The starting design is an antibody Fv set against a DUF192 domain-containing protein from Peptoclostridium. Structures and binding effects here are a structure prediction model's guesses, presumably sensible ones, and none has been measured.

Target: MKIKVAGEELILFSRARLANSFFKRFRGLMGIKGLPEGECLVITPCSSIHTFFMKFAIDAAFVDKDMRVLKIVKELRPGNTVMPVKGAYSVIEADSRFSPMKGLNVGDMLKLIDE

Starting design: VH: DVQLQESGPSLVKPSQTLSLTCSVTGDVITIYGLSWIRKFPGNRLEYMGFVTFSGIKYYNPSLKSRISITRDTSKNQYYLDLNSVTTEDTATYYCANEFPEYWGQGTLVTVSA VL: DIVLTQSPATLSVTPGNSVSLSCRASQSVDDDLHWYQQKSHESPRLLIKYASESVSGIPSRFSGSGSGTDFTLSINSVETEDFGMYFCQQDRTELPTFGGGTKLEIK

Co-folded model of the target and the binder:
Amino acid sequence: MKIKVAGEELILFSRARLANSFFKRFRGLMGIKGLPEGECLVITPCSSIHTFFMKFAIDAAFVDKDMRVLKIVKELRPGNTVMPVKGAYSVIEADSRFSPMKGLNVGDMLKLIDE
Amino acid sequence: DVQLQESGPSLVKPSQTLSLTCSVTGDVITIYGLSWIRKFPGNRLEYMGFVTFSGIKYYNPSLKSRISITRDTSKNQYYLDLNSVTTEDTATYYCANEFPEYWGQGTLVTVSA
Amino acid sequence: DIVLTQSPATLSVTPGNSVSLSCRASQSVDDDLHWYQQKSHESPRLLIKYASESVSGIPSRFSGSGSGTDFTLSINSVETEDFGMYFCQQDRTELPTFGGGTKLEIK
Repeated sequence: MKIKVAGEELILFSRARLANSFFKRFRGLMGIKGLPEGECLVITPCSSIHTFFMKFAIDAAFVDKDMRVLKIVKELRPGNTVMPVKGAYSVIEADSRFSPMKGLNVGDMLKLIDE
Repeated sequence: DVQLQESGPSLVKPSQTLSLTCSVTGDVITIYGLSWIRKFPGNRLEYMGFVTFSGIKYYNPSLKSRISITRDTSKNQYYLDLNSVTTEDTATYYCANEFPEYWGQGTLVTVSA
Repeated sequence: DIVLTQSPATLSVTPGNSVSLSCRASQSVDDDLHWYQQKSHESPRLLIKYASESVSGIPSRFSGSGSGTDFTLSINSVETEDFGMYFCQQDRTELPTFGGGTKLEIK
């Protein structure tokens, strides 16, 4: 899957992986050394996260069911938590070193592309 | 690399508690949760339960009244207690990571009078 | 509980031939279906994860396909070391379950 900002031509993430089962959601990104540029993990349902056992810093975008950005957390280092975000349905996590979230704003509409 | 090893008695009498230890060595920081799985005679596998690194536990409902999975974080050890065993609990018992991908060698426990 | 039904129960094959092993789930597990091999006196060995993803160190003759409720493990050009039990396992829910297994025998 891919993710873009609605109404824009540029792809935000060229490879979005979905974590929508109990053990995929539990495992998250724990233990891996990083994600490539263009890759993200979409955790659904999810309204809060932690970075315990993480090996790299992440950028996280919390979105509602319509994929509207509710909160962006940048440079979240291992060993931290983000309290539940009201209205969040999914969290998009990417490696801070390559994350395109610098240009993302609260209120932006995102679109999943199942190509 | 991570290594998992089961230990405990190989023979348990009916009505007693079966108690096993899983010792984790090597790259222990790659273990975020620990599963117990058993294989009965006749090659049937049964998932028994799972404990997370934070101590949250998930048990097979068929065992819920008899099972306890605990951990000692200072020793990198995980424990299985199965109460009130019968001969039907005779099986090879494995500990494994959360997936599982990494399995212990297994330990045969026979329940007989 | 999600029931996984494996067929056939036993499969006899001449080395060099290819085989397919079936696993059917009682409800959709999407791609949360994994395949294990277990030889006598050994622990299970993960062969395929998430229906079709390869596992490091597993020979390329093992491949998986399917999604939802119907899954297949394919072994291309079976070798004598491949005999043993094969299990599918789902971890879609917090209670993982295993299929009853397929015994692969050399003719």

Numbering runs sequentially along each chain. The Fv sits over a target helix bearing Phe22, Phe23, Lys24 and Phe26. Heavy-chain aromatics meet these phenylalanines and the target's loop residues Met30, His50 and Phe53. The light chain's CDR-L3 lies along Phe22 and Phe23, while its Asp31 and Asp32 pair with Lys24. Each trial mutates the incumbent, the best design so far.

Problem 1. Heavy Tyr58 in CDR-H2 rests on target Phe22, and light Tyr50 in CDR-L2 on target Lys24. What happens with heavy Y58F/light Y50F?

Solution. The variant is less likely to bind, by the model. Both rings keep their partners, so the contacts do not explain the loss. Either missing hydroxyl could matter.

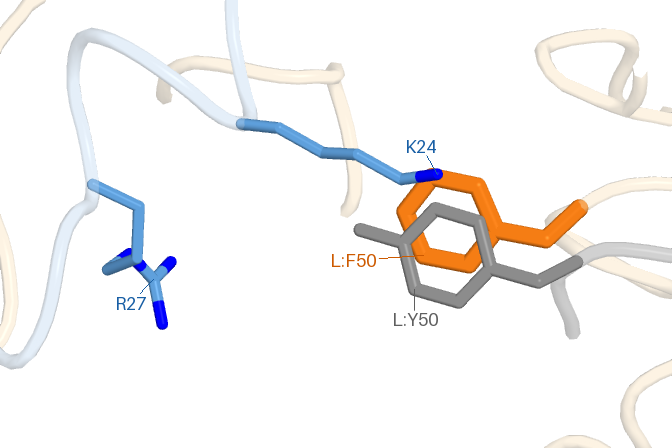
Light Y50F beside target Lys24 and Arg27, with the old side chain gray, the new one orange and the target's residues blue. Here and below, any dashes link polar atoms that lie close in one sampled model; a bond that most other predictions lack is treated as absent in the text.

Problem 2. Light Thr93 in CDR-L3 only grazes target Phe22. How does light T93W fare?

Solution. The model rates binding less likely and cannot place the variant with confidence. A bulky indole may crowd a loop whose neighboring residues already lie against the target.

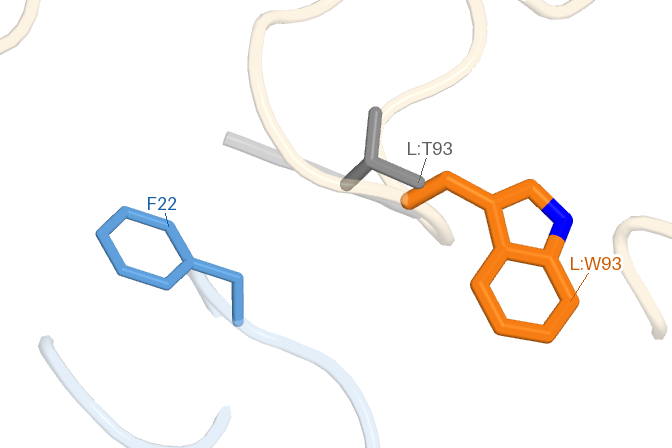
Light T93W near target Phe22, overlaid on the earlier pose.

Problem 3. Heavy Phe53 in CDR-H2 contacts the target's Phe26, His50 and Phe53. What does heavy F53L do?

Solution. It makes binding less likely in the model, and no reliable pose emerges. Leucine is hydrophobic too, but probably cannot replace a broad, flat face among the target's rings.

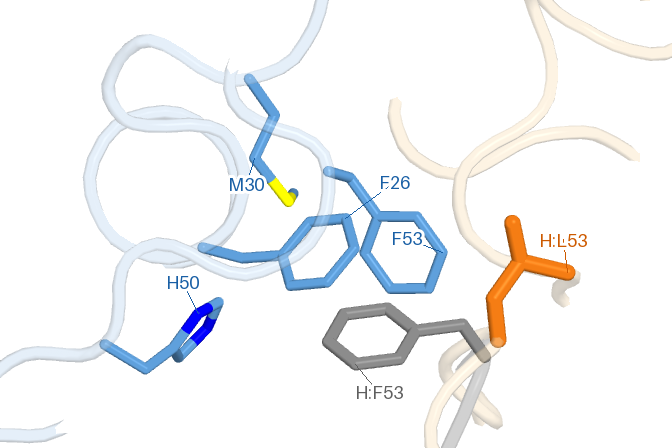
Heavy F53L with target Phe26, Met30, His50 and Phe53.

Problem 4. Light Asp91 in CDR-L3 lies against target Phe23. What follows from light D91I?

Solution. This design is more likely to bind, by the model, and becomes the incumbent. Ile91 meets the same ring. Burying a carboxylate against a phenyl group costs favorable interactions with water, so a hydrocarbon side chain plausibly suits the spot better.

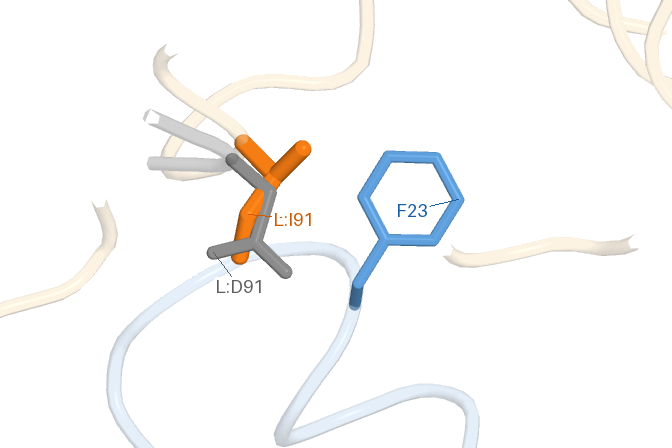
Light D91I against target Phe23.

Problem 5. In the incumbent's CDR-H2, heavy Phe50 touches target Phe22, Phe23 and Phe26, and heavy Thr52 touches Phe26. How does heavy F50V/T52P compare?

Solution. Binding becomes far less likely, the model says, and the pose is uncertain. Valine may leave a hollow under the target's rings, and proline may distort the loop. The trial cannot separate these effects.

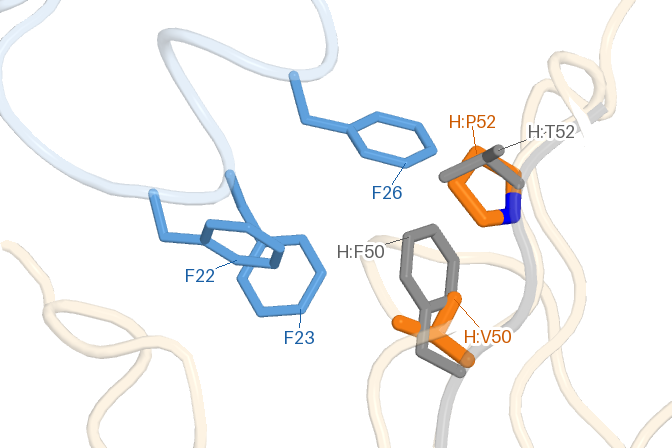
Heavy F50V/T52P with target Phe22, Phe23 and Phe26.

Problem 6. Heavy Phe53 now meets the target's Phe26, His50, Phe52 and Phe53. Light Arg92 in CDR-L3 rests on target Ser21 and makes a backbone hydrogen bond with Phe22. What about heavy F53Y/light R92Y?

Solution. By the model, the pair is less likely to bind. Heavy Tyr53 hydrogen-bonds to target His50 and keeps Phe26 and Phe53, but loses Phe52. Light Tyr92 preserves the arginine's contacts, while light Asp30 gains a hydrogen bond to target Asn20 and light Asp32 packs against Lys24. The lost aromatic contact may outweigh these gains, though either mutation could be responsible.

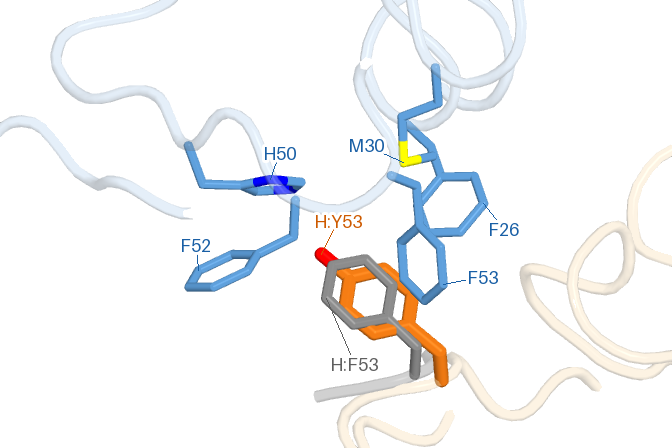
Heavy F53Y among target Phe26, His50, Phe52 and Phe53.

Problem 7. Light Asp32 in CDR-L1 hydrogen-bonds to target Ser21 and forms a salt bridge with Lys24. What is the effect of light D32R?

Solution. The model finds this variant much less likely to bind and offers no dependable pose. Arginine would put a long, positive side chain beside the target's lysine, presumably turning attraction into repulsion.

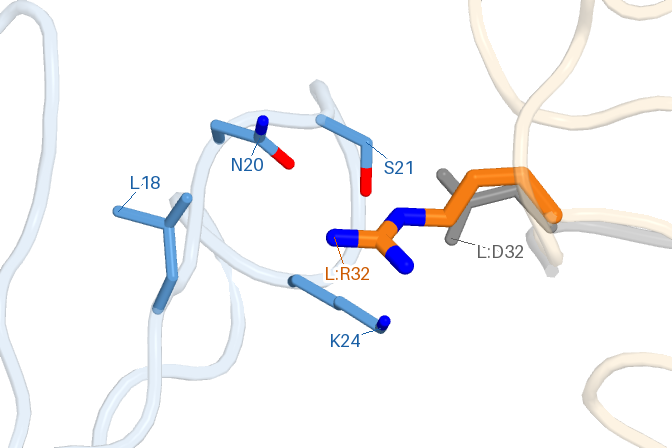
Light D32R near target Asn20, Ser21 and Lys24, overlaid on the earlier pose.

Problem 8. Light Tyr50 lies along target Lys24. Where does light Y50D leave the design?

Solution. It is less likely to bind, by the model. Asp50 does form a salt bridge with Lys24, and heavy Phe99 gains contact with target Arg27. With light Asp31 and Asp32 already serving the lysine, another acid may be worth less than a ring covering its hydrocarbon stem.

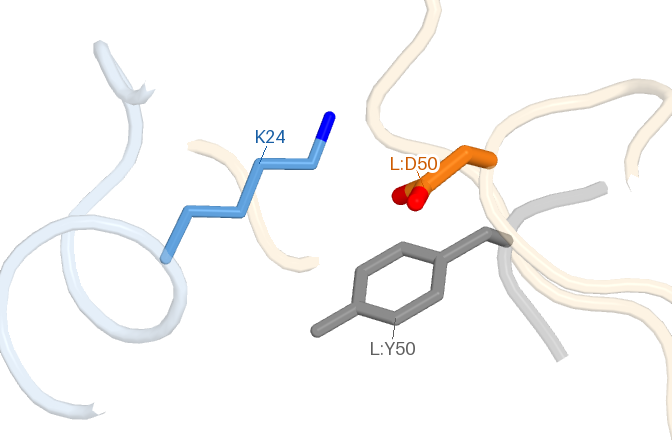
Light Y50D beside target Lys24.

Problem 9. Heavy Glu98 in CDR-H3 touches target Phe23 and Phe26 and pairs with Arg27. Light Asp32 engages target Ser21 and Lys24. How does heavy E98W/light D32T turn out?

Solution. The modelled chance of binding falls sharply, and no pose is trustworthy. Both acids that formed these salt bridges are gone, and tryptophan may be too large for its space. Neither mutation can be blamed individually.

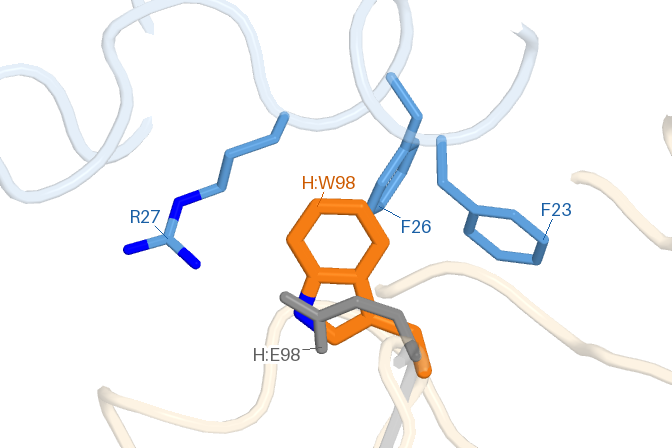
Heavy E98W near target Phe23, Phe26 and Arg27, overlaid on the earlier pose.

Problem 10. Light Tyr50 covers target Lys24, and light Pro96 in CDR-L3 meets target Phe23. What comes of light Y50M/P96A?

Solution. The model judges it less likely to bind. Both replacements keep their partners, but heavy Glu98 loses touch with target Phe23. Trading rings for a flexible chain and a methyl group may loosen the fit.

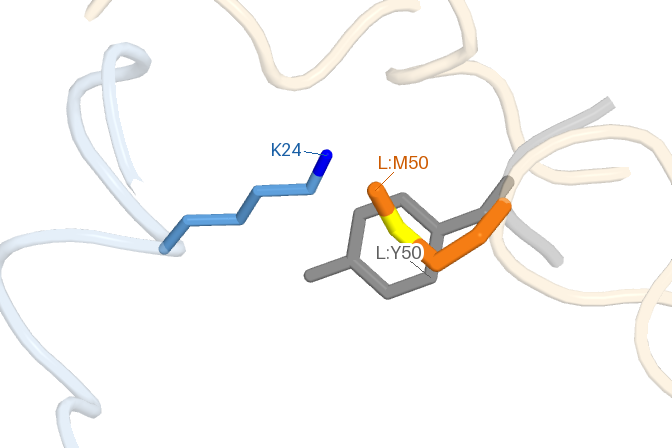
Light Y50M beside target Lys24.

Problem 11. Heavy Tyr32 in CDR-H1 reaches target Phe26, Arg27, Met30 and Phe53, while light Pro96 sits against target Phe23. What does heavy Y32L/light P96S bring?

Solution. Binding is far less likely, by the model, which settles on no convincing arrangement. Leucine may not span the tyrosine's patch, and serine would put a polar group beside Phe23. Either could contribute.

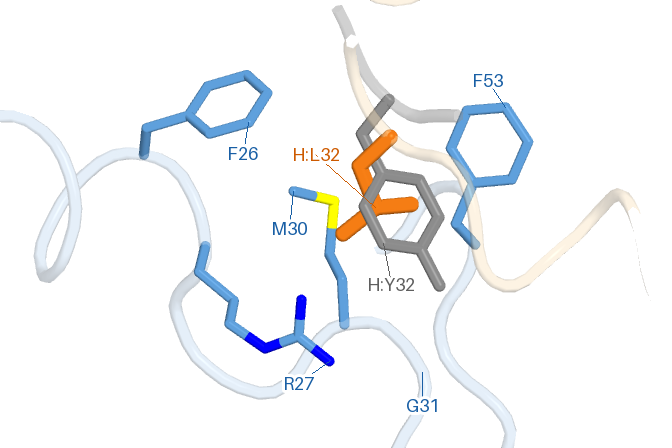
Heavy Y32L with target Phe26, Arg27, Met30 and Phe53.

Problem 12. Light Tyr50 contacts target Lys24, and light Glu94 in CDR-L3 leans on target Phe22. How does light Y50H/E94D do?

Solution. This variant comes out less likely to bind in the model. The same partners remain, leaving the cause unclear, although both new side chains are smaller and may cover less surface.

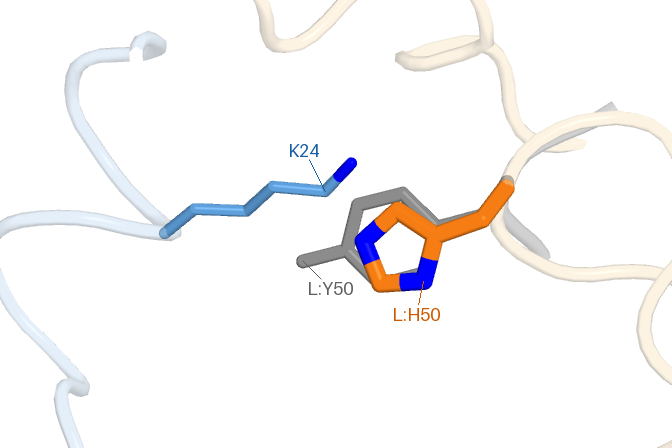
Light Y50H beside target Lys24.

Problem 13. Light Ile91 touches target Phe23, and light Arg92 meets target Ser21 and the backbone of Phe22. What happens with light I91D/R92Y?

Solution. The model makes it less likely to bind than the incumbent. Asp91 still touches Phe23 and adds a salt bridge with target Arg27, which heavy Tyr32 no longer contacts. Tyr92 keeps the arginine's contacts, and light Asp32 gains packing against target Lys24. Trial 4 suggests that restoring the aspartate accounts for at least part of the loss.

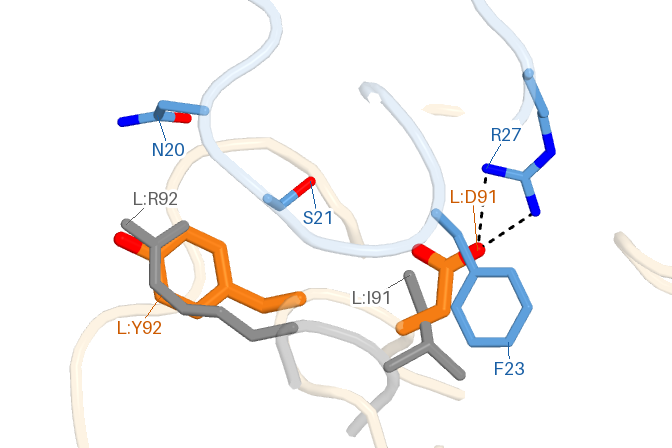
Light I91D/R92Y with target Asn20, Ser21, Phe23 and Arg27.

Problem 14. Heavy Tyr32 spans target Phe26, Arg27, Met30 and Phe53, and light Arg92 adjoins target Ser21 and Phe22. What is the result of heavy Y32Q/light R92I?

Solution. By the model, binding is less likely. Gln32 loses Arg27 while retaining the other partners. Ile92 loses Ser21 but keeps the hydrogen bond to Phe22, which uses only backbone atoms. Thinner packing at either site could explain the decline.

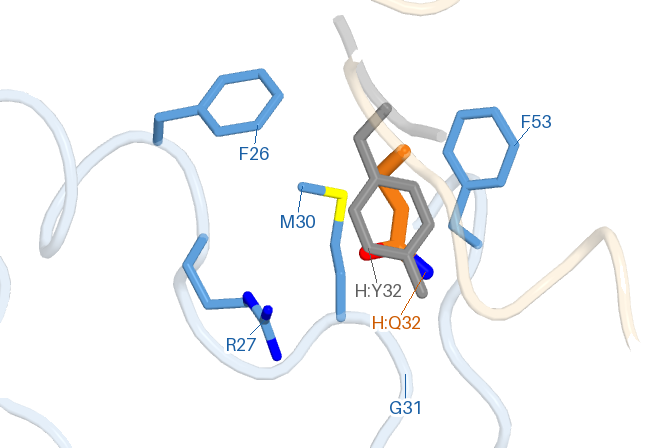
Heavy Y32Q with target Phe26, Arg27, Met30 and Phe53.

Problem 15. Heavy Phe53 nestles among the target's Phe26, His50, Phe52 and Phe53, while light Thr93 just brushes target Phe22 and Phe23. How does heavy F53M/light T93G fare?

Solution. The model considers it much less likely to bind, with an unresolved pose. As with leucine in trial 3, losing the heavy-chain ring probably hurts. Glycine may also slacken CDR-L3.

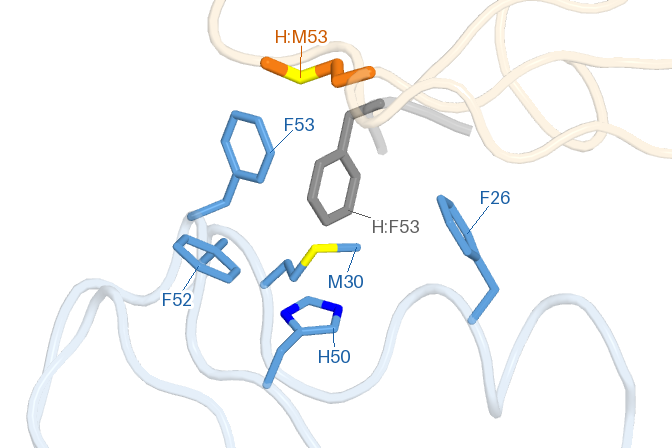
Heavy F53M near target Phe26, His50, Phe52 and Phe53, overlaid on the earlier pose.

Problem 16. Heavy Phe53 occupies that same aromatic patch, and heavy Glu98 touches target Phe23 and Phe26 while pairing with Arg27. What does heavy F53W/E98I do?

Solution. The pair is more likely to bind, by the model, and is carried forward as the incumbent. Trp53 contacts only the target's Phe52 and Phe53, and Ile98 only Phe26. Heavy Phe99 now packs against target Phe23, Phe26 and Arg27. Meanwhile heavy Tyr32 loses target Arg27, heavy Phe50 loses Phe26, and heavy Tyr58 loses Phe22. A more hydrophobic repacking around the helix may repay the lost salt bridge, but neither mutation can be credited alone.

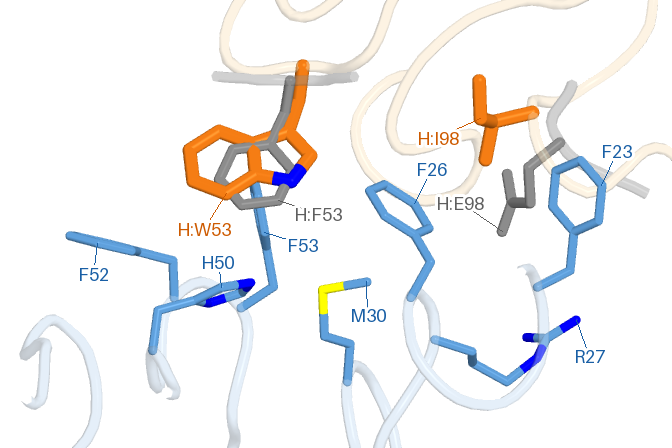
Heavy F53W/E98I with target Phe23, Phe26, Arg27, Phe52 and Phe53.

Problem 17. Heavy Ile29 in CDR-H1 touches target Phe53. What follows from heavy I29K?

Solution. The variant is about as likely to bind, by the model, so the incumbent stays. Lys29 only skims the ring, suggesting that this contact is peripheral and contributes little.

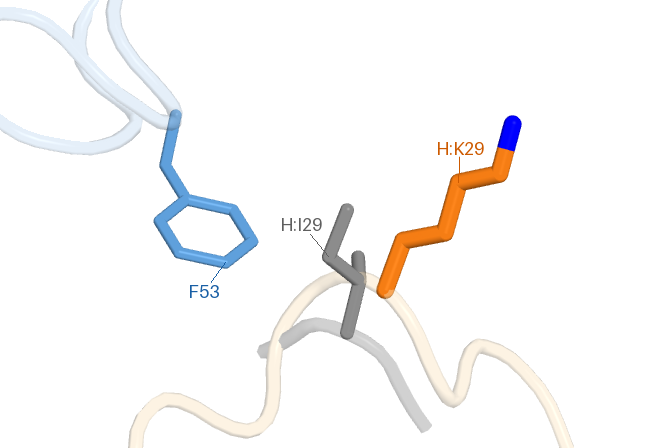
Heavy I29K near target Phe53.

Problem 18. Heavy Thr52 lies against target Phe26, while heavy Pro100 in CDR-H3 has no consistent target contact. How does heavy T52Q/P100T compare?

Solution. The model rates it more likely to bind, and it becomes the incumbent. Gln52 keeps Phe26, Thr100 makes no stable contact, and heavy Trp53 now also reaches target Phe26 and His50. The gain may come from better seating of the tryptophan, through either mutation or both.

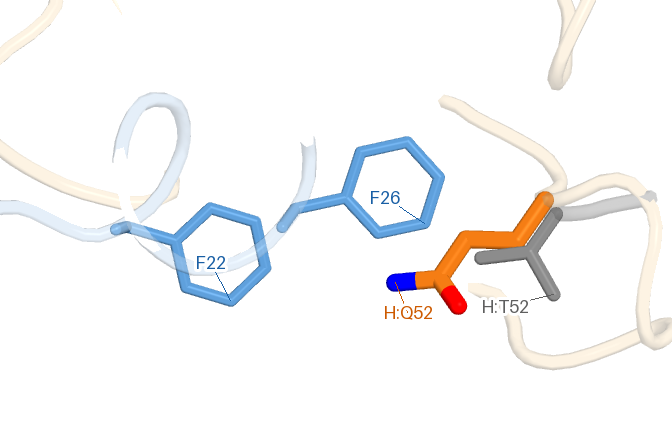
Heavy T52Q with target Phe22 and Phe26.

The best design overall carries heavy T52Q/F53W/E98I/P100T and light D91I. By the model, it is far more likely to bind than the start, and its interface is confidently predicted.

Final design: VH: DVQLQESGPSLVKPSQTLSLTCSVTGDVITIYGLSWIRKFPGNRLEYMGFVQWSGIKYYNPSLKSRISITRDTSKNQYYLDLNSVTTEDTATYYCANIFTEYWGQGTLVTVSA VL: DIVLTQSPATLSVTPGNSVSLSCRASQSVDDDLHWYQQKSHESPRLLIKYASESVSGIPSRFSGSGSGTDFTLSINSVETEDFGMYFCQQIRTELPTFGGGTKLEIK

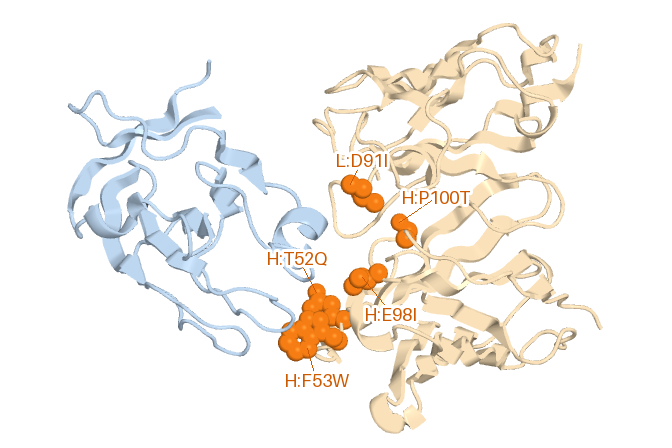
The whole final complex, with the target pale blue, the binder pale orange and side chains that differ from the start as orange spheres.

The predictions favor a hydrophobic surface around the target's Phe22, Phe23 and Phe26. Heavy Phe50, Ile98 and Phe99 and light Ile91 and Pro96 supply it, flanked by heavy Gln52 and light Glu94. The clearest single gain comes from replacing the acid at light 91 with isoleucine. Toward the target's Met30, His50, Phe52 and Phe53, the predictions favor broad rings: tyrosine at heavy 32 and phenylalanine or tryptophan at heavy 53, although several of these preferences rest on paired mutations.

Around that core, the modelled interface uses acids. Light Asp31 and Asp32 hold target Lys24, with light Tyr50 alongside. Heavy Glu101 pairs with target Arg27, and light Glu53 with target Arg17. Light Asp30 and Asp32 hydrogen-bond to target Asn20 and Ser21, and the backbone of light Arg92 bonds to that of target Phe22.

The predictions disfavor a positive charge at light 32, a bulky ring at light 93, an aliphatic side chain at heavy 53, and giving up the tyrosine at light 50. They also caution against trading packing for a new salt bridge, since every variant that does so is modelled as less likely to bind.